Engineer: The target is a pyridoxamine 5'-phosphate oxidase family protein from a Peptococcaceae bacterium. The site spans strands and neighbouring helices and loops, and the binder is a nanobody.

Target: MEKAQAIATAEEILQRVSTLVLATIGENGFPNARTMRKHAMNKSLETIYFTTETGSRKTKELTNNNKVCVHYYETGEKGHMCIFLEGEALVTRDKSVREKLWTETSLRRYPQGVDDPNYTVIIVKPQKLRLAMGKDSFEFSL

Starting nanobody: QVQLQESGGGLVQPGGSLRLSCAASGTLADLILLGWYRQAPGKERELVASIDSTGFTNYAESVEGRFTISRDNVKNTLYLQMNSLKPEDTAMYYCRDFLGTSWGQGTQVTVSS

Computed backbone of the complex, before any changes:
Amino acid sequence: MEKAQAIATAEEILQRVSTLVLATIGENGFPNARTMRKHAMNKSLETIYFTTETGSRKTKELTNNNKVCVHYYETGEKGHMCIFLEGEALVTRDKSVREKLWTETSLRRYPQGVDDPNYTVIIVKPQKLRLAMGKDSFEFSL
Amino acid sequence: QVQLQESGGGLVQPGGSLRLSCAASGTLADLILLGWYRQAPGKERELVASIDSTGFTNYAESVEGRFTISRDNVKNTLYLQMNSLKPEDTAMYYCRDFLGTSWGQGTQVTVSS
Repeated sequence: MEKAQAIATAEEILQRVSTLVLATIGENGFPNARTMRKHAMNKSLETIYFTTETGSRKTKELTNNNKVCVHYYETGEKGHMCIFLEGEALVTRDKSVREKLWTETSLRRYPQGVDDPNYTVIIVKPQKLRLAMGKDSFEFSL
Repeated sequence: QVQLQESGGGLVQPGGSLRLSCAASGTLADLILLGWYRQAPGKERELVASIDSTGFTNYAESVEGRFTISRDNVKNTLYLQMNSLKPEDTAMYYCRDFLGTSWGQGTQVTVSS
């Protein structure tokens, strides 16, 4: 599988899934993982965005060690396909980023609007793509 | 295309202080998310501190309370004030535009008696 084909496949699946798994490095070195809603802006492997609560456990973990894995998968006619994006994440409250991710439903979670003090964004920069299809596994630097 | 260049490293005794600078060739205010990283010999490069365009900061647990990241958009410079330095802070220090594609040359900090 060529790199360009692997990236295109991972991006197509990304656009179809509704949730992603975000894995972080937790206290005392154990991994933590949780499901995250896939924001509709996430169409490219160049940058992955999540919205979260200011001061949450995951945001504190990222300040200590910002290495992450984003995982998602799809099962279909071609079988079970797993995507793993290894990279780094940083937490931000930059207004242009908050506005970019703001949707009509965001008020349910952030009732004070785009400037809600609880409204925080995680930005992931993927550095490695791993794609697994049955027994086959492919890895690419991004 | 903004280029970043680190300076201000040096040799310092335990308990001492240094201020690192990171000069930007373009407009620093246009960079959303900036950070300082360090790499000690034989170790992986690790995040030390980050700051966004609003002044929101994050610090690694190992440096919290001792290091302060700041940005001066008028001078186009990112800073790292390092106080109460310890031998384990010895590393090559790098500044980075998190959303950018390149690293600078770095500046060496050595904490030794």

Analyst: All structures and binding changes here are computed, and none is confirmed by measurement. Numbering runs sequentially along each chain, with no antibody scheme. Each design is made from, and compared with, the best so far: the reference.

Engineer: For binding to the target, is the nanobody's D52W variant an upgrade or a downgrade?

Analyst: A large predicted downgrade. In CDR2, D52 hydrogen-bonds to the target's T92 and the backbone of R93 and D94. Tryptophan yields no reliable pose, probably because it is bulky and cannot accept those bonds.

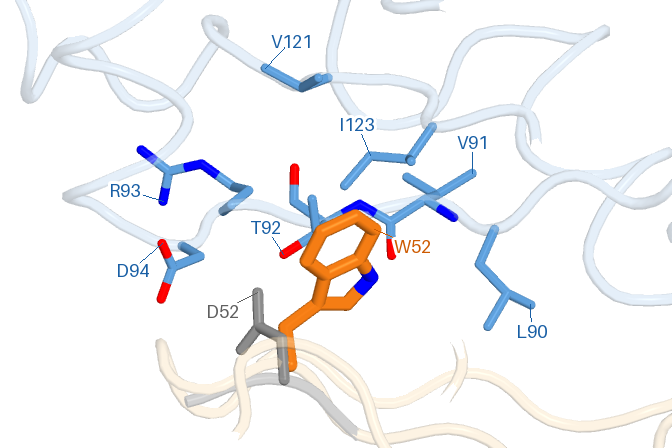
D52W overlaid on the reference pose near target T92, R93 and D94, with the old side chain gray, the new orange and the target blue. In every panel, a dashed line is a polar contact in that particular model; the text follows the consensus of the predictions, so the two can differ.

Engineer: How's binding affected by F56Y?

Analyst: It isn't, really, in the prediction, so F56 stays. Either ring at this CDR2 position lies against the target's V91, T92 and R93.

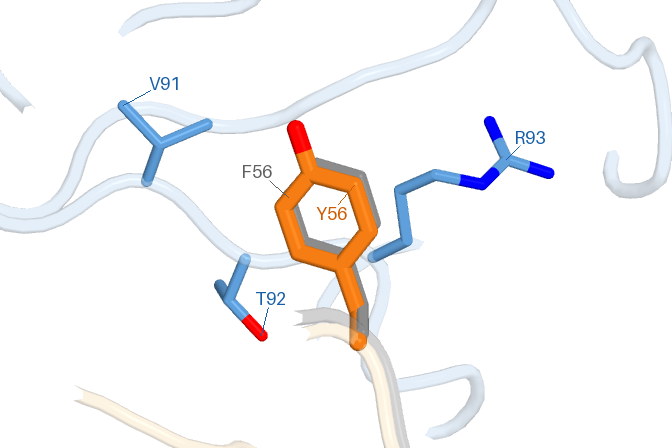
F56Y beside target V91, T92 and R93.

Engineer: Tell me if D52Y compromises binding.

Analyst: Yes, predicted binding suffers badly, and no dependable placement emerges. Like tryptophan, tyrosine presumably cannot fit where the small aspartate bonds to the target's backbone.

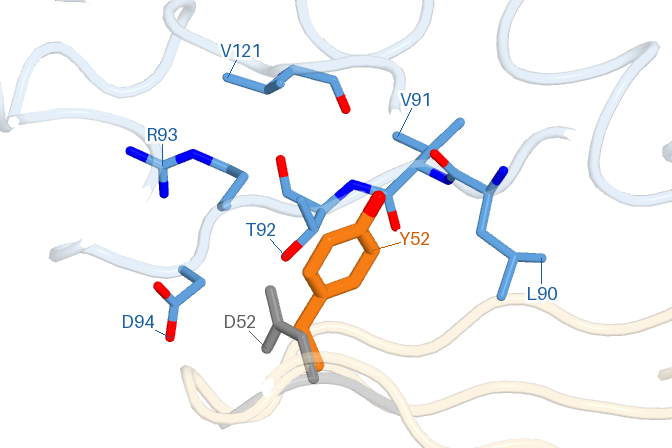
D52Y overlaid on the reference pose near target T92, R93 and D94.

Engineer: Is I32L with T54D and N58V an upgrade or a downgrade?

Analyst: A predicted upgrade, and the new reference. In CDR1, L32 keeps contact with target D94 and V97, while in CDR2, V58 still meets target T63. Binder D54 adds a hydrogen bond to the target's K95 backbone, despite sitting near the like-charged D94. Binder D52 now rests against D94 too, though R96 in CDR3 loses its salt bridge to target E88. No single mutation can take the credit.

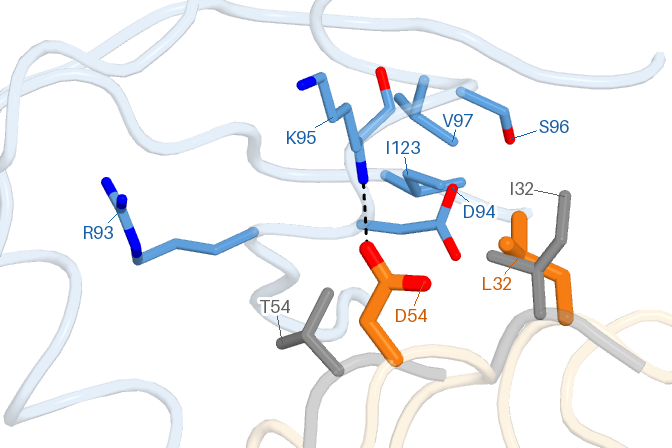
I32L and T54D near target D94, K95 and V97.

Engineer: What does L32Y do to binding?

Analyst: It sharply weakens predicted binding. Leucine nestles against target D94 and V97, whereas tyrosine only grazes target D94 and S96. The binder's R96 salt bridge returns, but position 32 seems to need a smaller, aliphatic side chain.

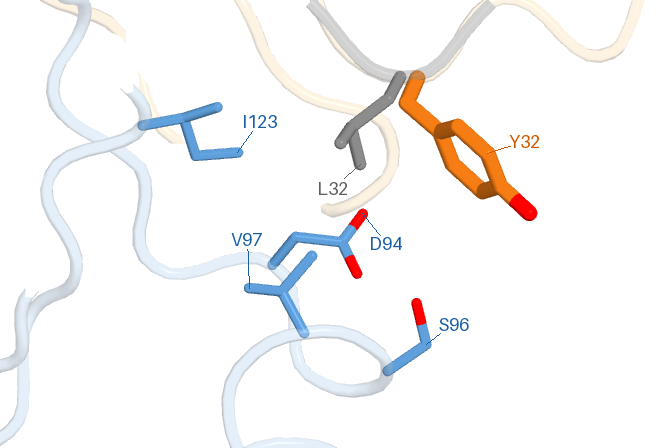
L32Y near target D94, S96 and V97.

Engineer: Tell me if L33F with V58S compromises binding.

Analyst: Yes, severely, as modelled. In CDR1, F33 keeps leucine's contacts and extends to target D94 and V97, which binder L32 loses, perhaps crowded out. S58 hardly reaches target T63. Polar contacts also shift, with framework E44 losing its salt bridge to target K67 while other bonds form.

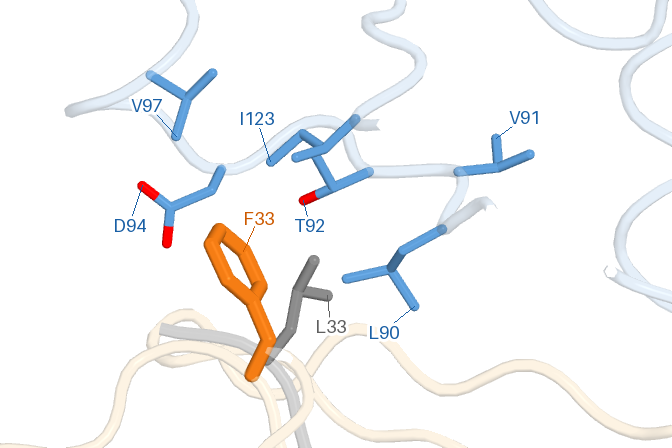
L33F near target L90, D94 and V97.

Engineer: Is L33V with G100F an upgrade or a downgrade?

Analyst: A large computed downgrade. The shorter V33 keeps target L90 but loses T92 and I123. In CDR3, F100 gives up glycine's backbone hydrogen bond to target K125 and finds no lasting contact. Either loss could matter, and regaining the binder's R96 salt bridge doesn't compensate.

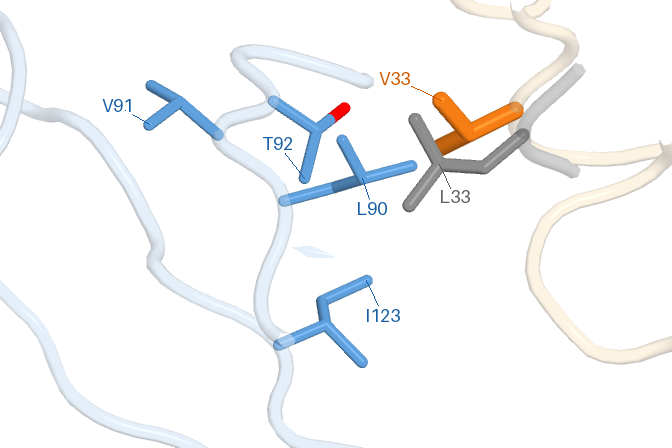
L33V near target L90, T92 and I123.

Engineer: How's binding affected by F56Y on this reference?

Analyst: No real change is predicted, so it isn't kept. The ring covers the same target residues, although framework R45 gains a backbone hydrogen bond to target K67.

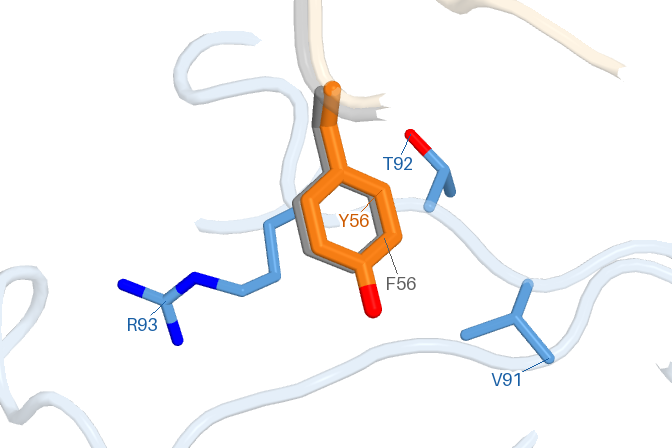
F56Y with target V91, T92 and R93.

Engineer: Do S53M and V58H together compromise binding?

Analyst: Yes, predicted binding falls steeply. In CDR2, S53 hydrogen-bonds to target D94 and V58 touches target T63. Methionine lacks serine's hydroxyl and histidine is bulkier than valine, but with no trustworthy pose the cause stays open.

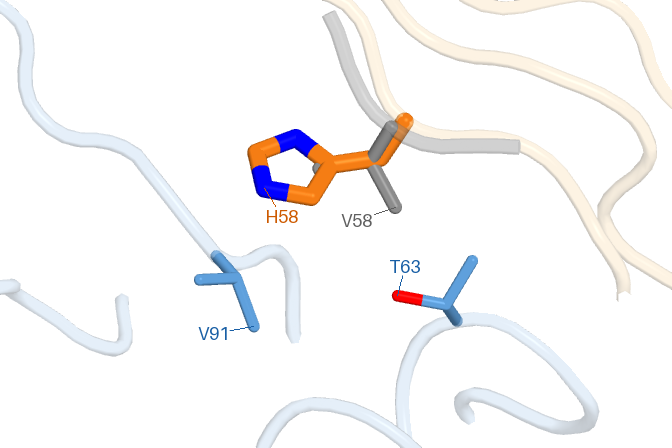
V58H near target T63 and V91.

Engineer: Is L99F with G100S an upgrade or a downgrade?

Analyst: An upgrade in the prediction, and both carry forward. These CDR3 positions lose their backbone hydrogen bonds to target K125, and S100 has no stable partner, but F99 settles against target I123. Binder R96 regains target E88, while binder L33 loses target T92. The new hydrophobic contact and restored salt bridge may outweigh the losses.

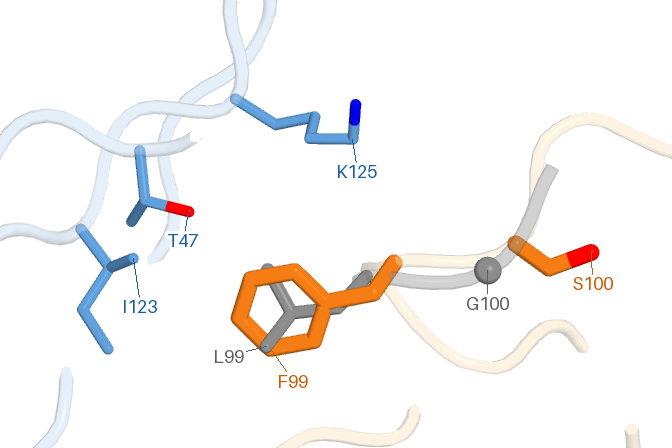
L99F and G100S near target T47, I123 and K125.

Engineer: How's binding affected by F56E with Y59V?

Analyst: Negatively, as computed. E56 loses the ring's hold on target V91, T92 and R93, while CDR2 position 59 only brushes target T63 either way. Binder D52 also loses its bonds to the target's backbone, though hydrogen bonds appear elsewhere. Removing the ring is the likelier cause, but it isn't isolated.

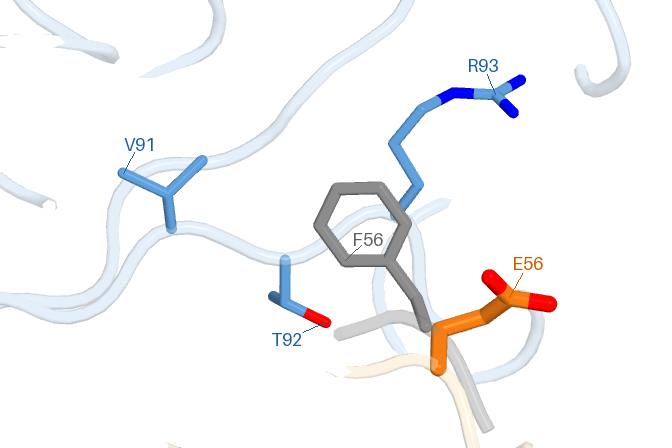
F56E near target V91, T92 and R93.

Engineer: Tell me if F56Y compromises binding in the current reference.

Analyst: No, predicted binding is intact, with the same contacts. The hydroxyl appears to add nothing, and F56 remains.

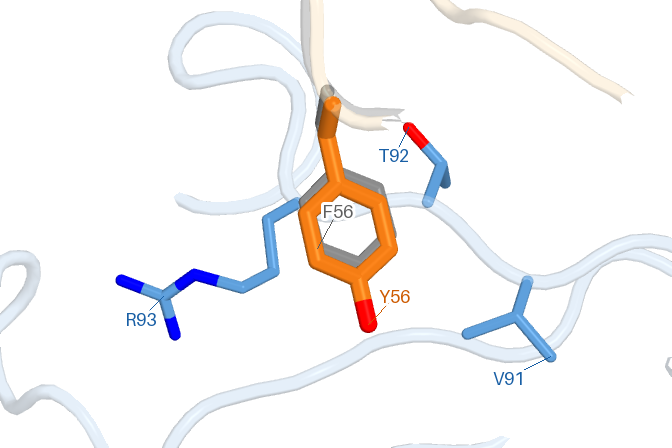
F56Y alongside target V91, T92 and R93.

Engineer: Is D54Y with F98I an upgrade or a downgrade?

Analyst: A large predicted downgrade, with no convincing pose. In the reference, D54 bonds to the target's K95 backbone, and F98 in CDR3 spreads over target E88, A89, L90, I123 and K125. Isoleucine may not cover that patch, though the tyrosine could also be responsible.

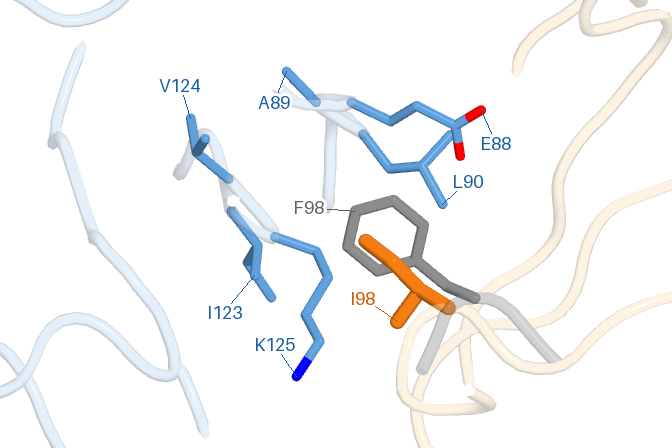
F98I near target E88, L90, I123 and K125.

Engineer: How do D52E, R96S and F98Y together affect binding?

Analyst: Very negatively, by prediction, and the nanobody's placement becomes uncertain. They lengthen a hydrogen-bonding aspartate, remove the charge paired with target E88, and add a hydroxyl over a largely hydrophobic patch. Any could contribute.

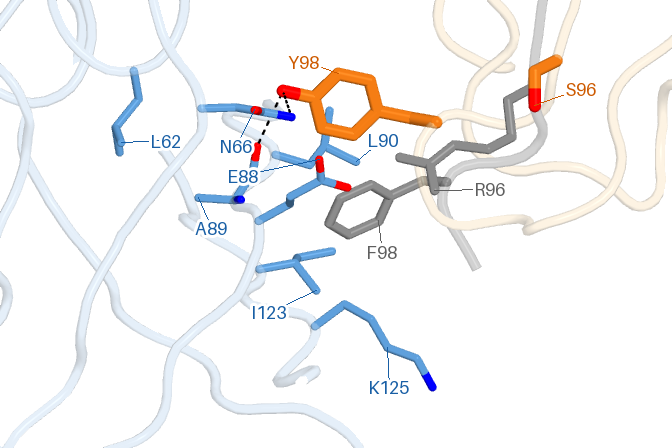
F98Y and R96S near target E88, L90 and I123.

Engineer: Tell me if L32V, L33F and D54S compromise binding.

Analyst: Yes, heavily, in the model. V32 only skims target D94, and S54 loses the bond to target K95. F33 again extends to target D94 and V97, while binder L47 and S50 lose target L90. Broader contact at one position can come with losses around it.

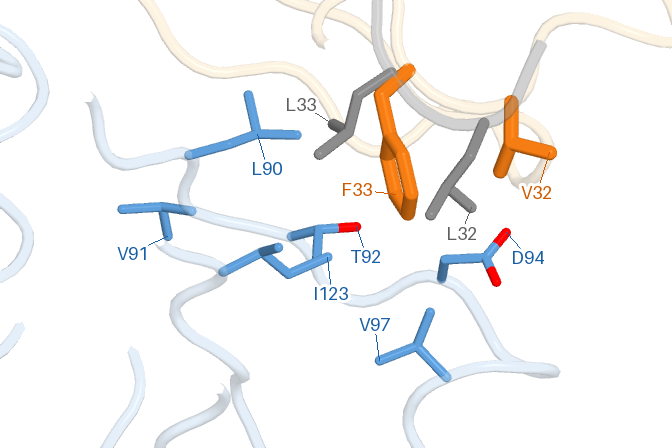
L33F and L32V near target L90, D94 and V97.

Engineer: Is F99Y an upgrade or a downgrade?

Analyst: A predicted downgrade. Tyrosine trades the contact with target I123 for a backbone hydrogen bond to K125, like the one leucine makes there. That suggests hydrophobic packing is worth more at this position.

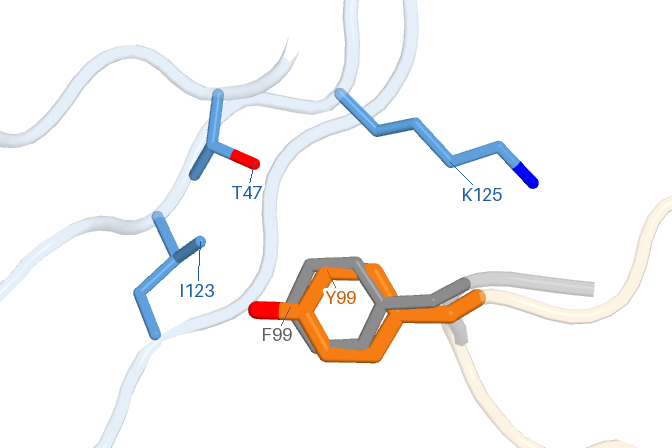
F99Y near target T47, I123 and K125.

Engineer: How's binding affected by L32I, L33I and S53R?

Analyst: Hardly at all, as computed, so the reference stands. I32 keeps target D94 and V97, while I33 keeps target L90 but loses I123. R53 replaces serine's hydrogen bond to target D94 with a salt bridge, and bonds to target S96. Gains and losses may cancel.

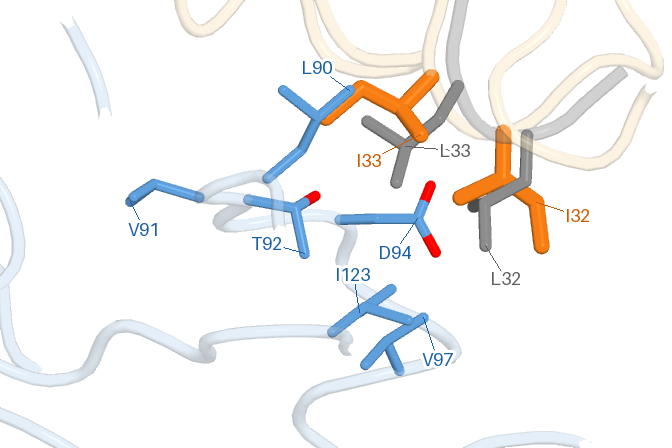
L33I and L32I near target L90, V97 and I123.

Engineer: Tell me if S53R alone compromises binding.

Analyst: It doesn't; it strengthens predicted binding and joins the reference. Arginine lies against target D94, forms the salt bridge and hydrogen-bonds to target S96. Positive charge plausibly suits a spot where binder D52 and D54 gather around an acidic residue. This suggests the paired isoleucine mutations offset its benefit in the previous design.

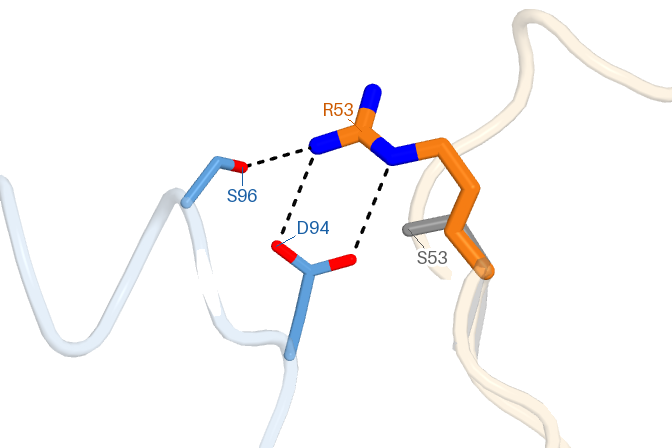
S53R near target D94 and S96.

Engineer: Which design is best overall?

Analyst: The one carrying I32L, S53R, T54D, N58V, L99F and G100S. It is predicted to bind far better than the start, with a confidently modelled interface.

Final nanobody: QVQLQESGGGLVQPGGSLRLSCAASGTLADLLLLGWYRQAPGKERELVASIDRDGFTVYAESVEGRFTISRDNVKNTLYLQMNSLKPEDTAMYYCRDFFSTSWGQGTQVTVSS

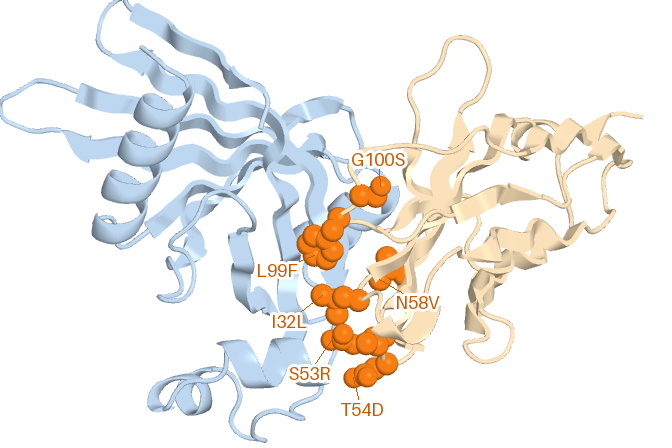
The final complex, with the target pale blue, the binder pale orange and side chains that differ from the start as orange spheres.

Engineer: What does this target want from a binder?

Analyst: Around target T92 to S96, the predictions favor a polar CDR2, with aspartate at 52 for bonds to the target's backbone and arginine at 53 to pair with target D94. Binder D54 and V58 fit too, though neither is assessed alone.

Along the target's strands, they favor hydrophobic cover: phenylalanine or tyrosine at binder 56, phenylalanine at 99, and probably phenylalanine at 98 and leucines at 32 and 33. Binder E44 and R96 add salt bridges to target K67 and E88.

They disfavor large aromatics at binder 52 and tyrosine at 32 or 99. Phenylalanine or valine at 33, glutamate at 56 and replacing F98 also look risky, though that evidence comes only from combined mutations.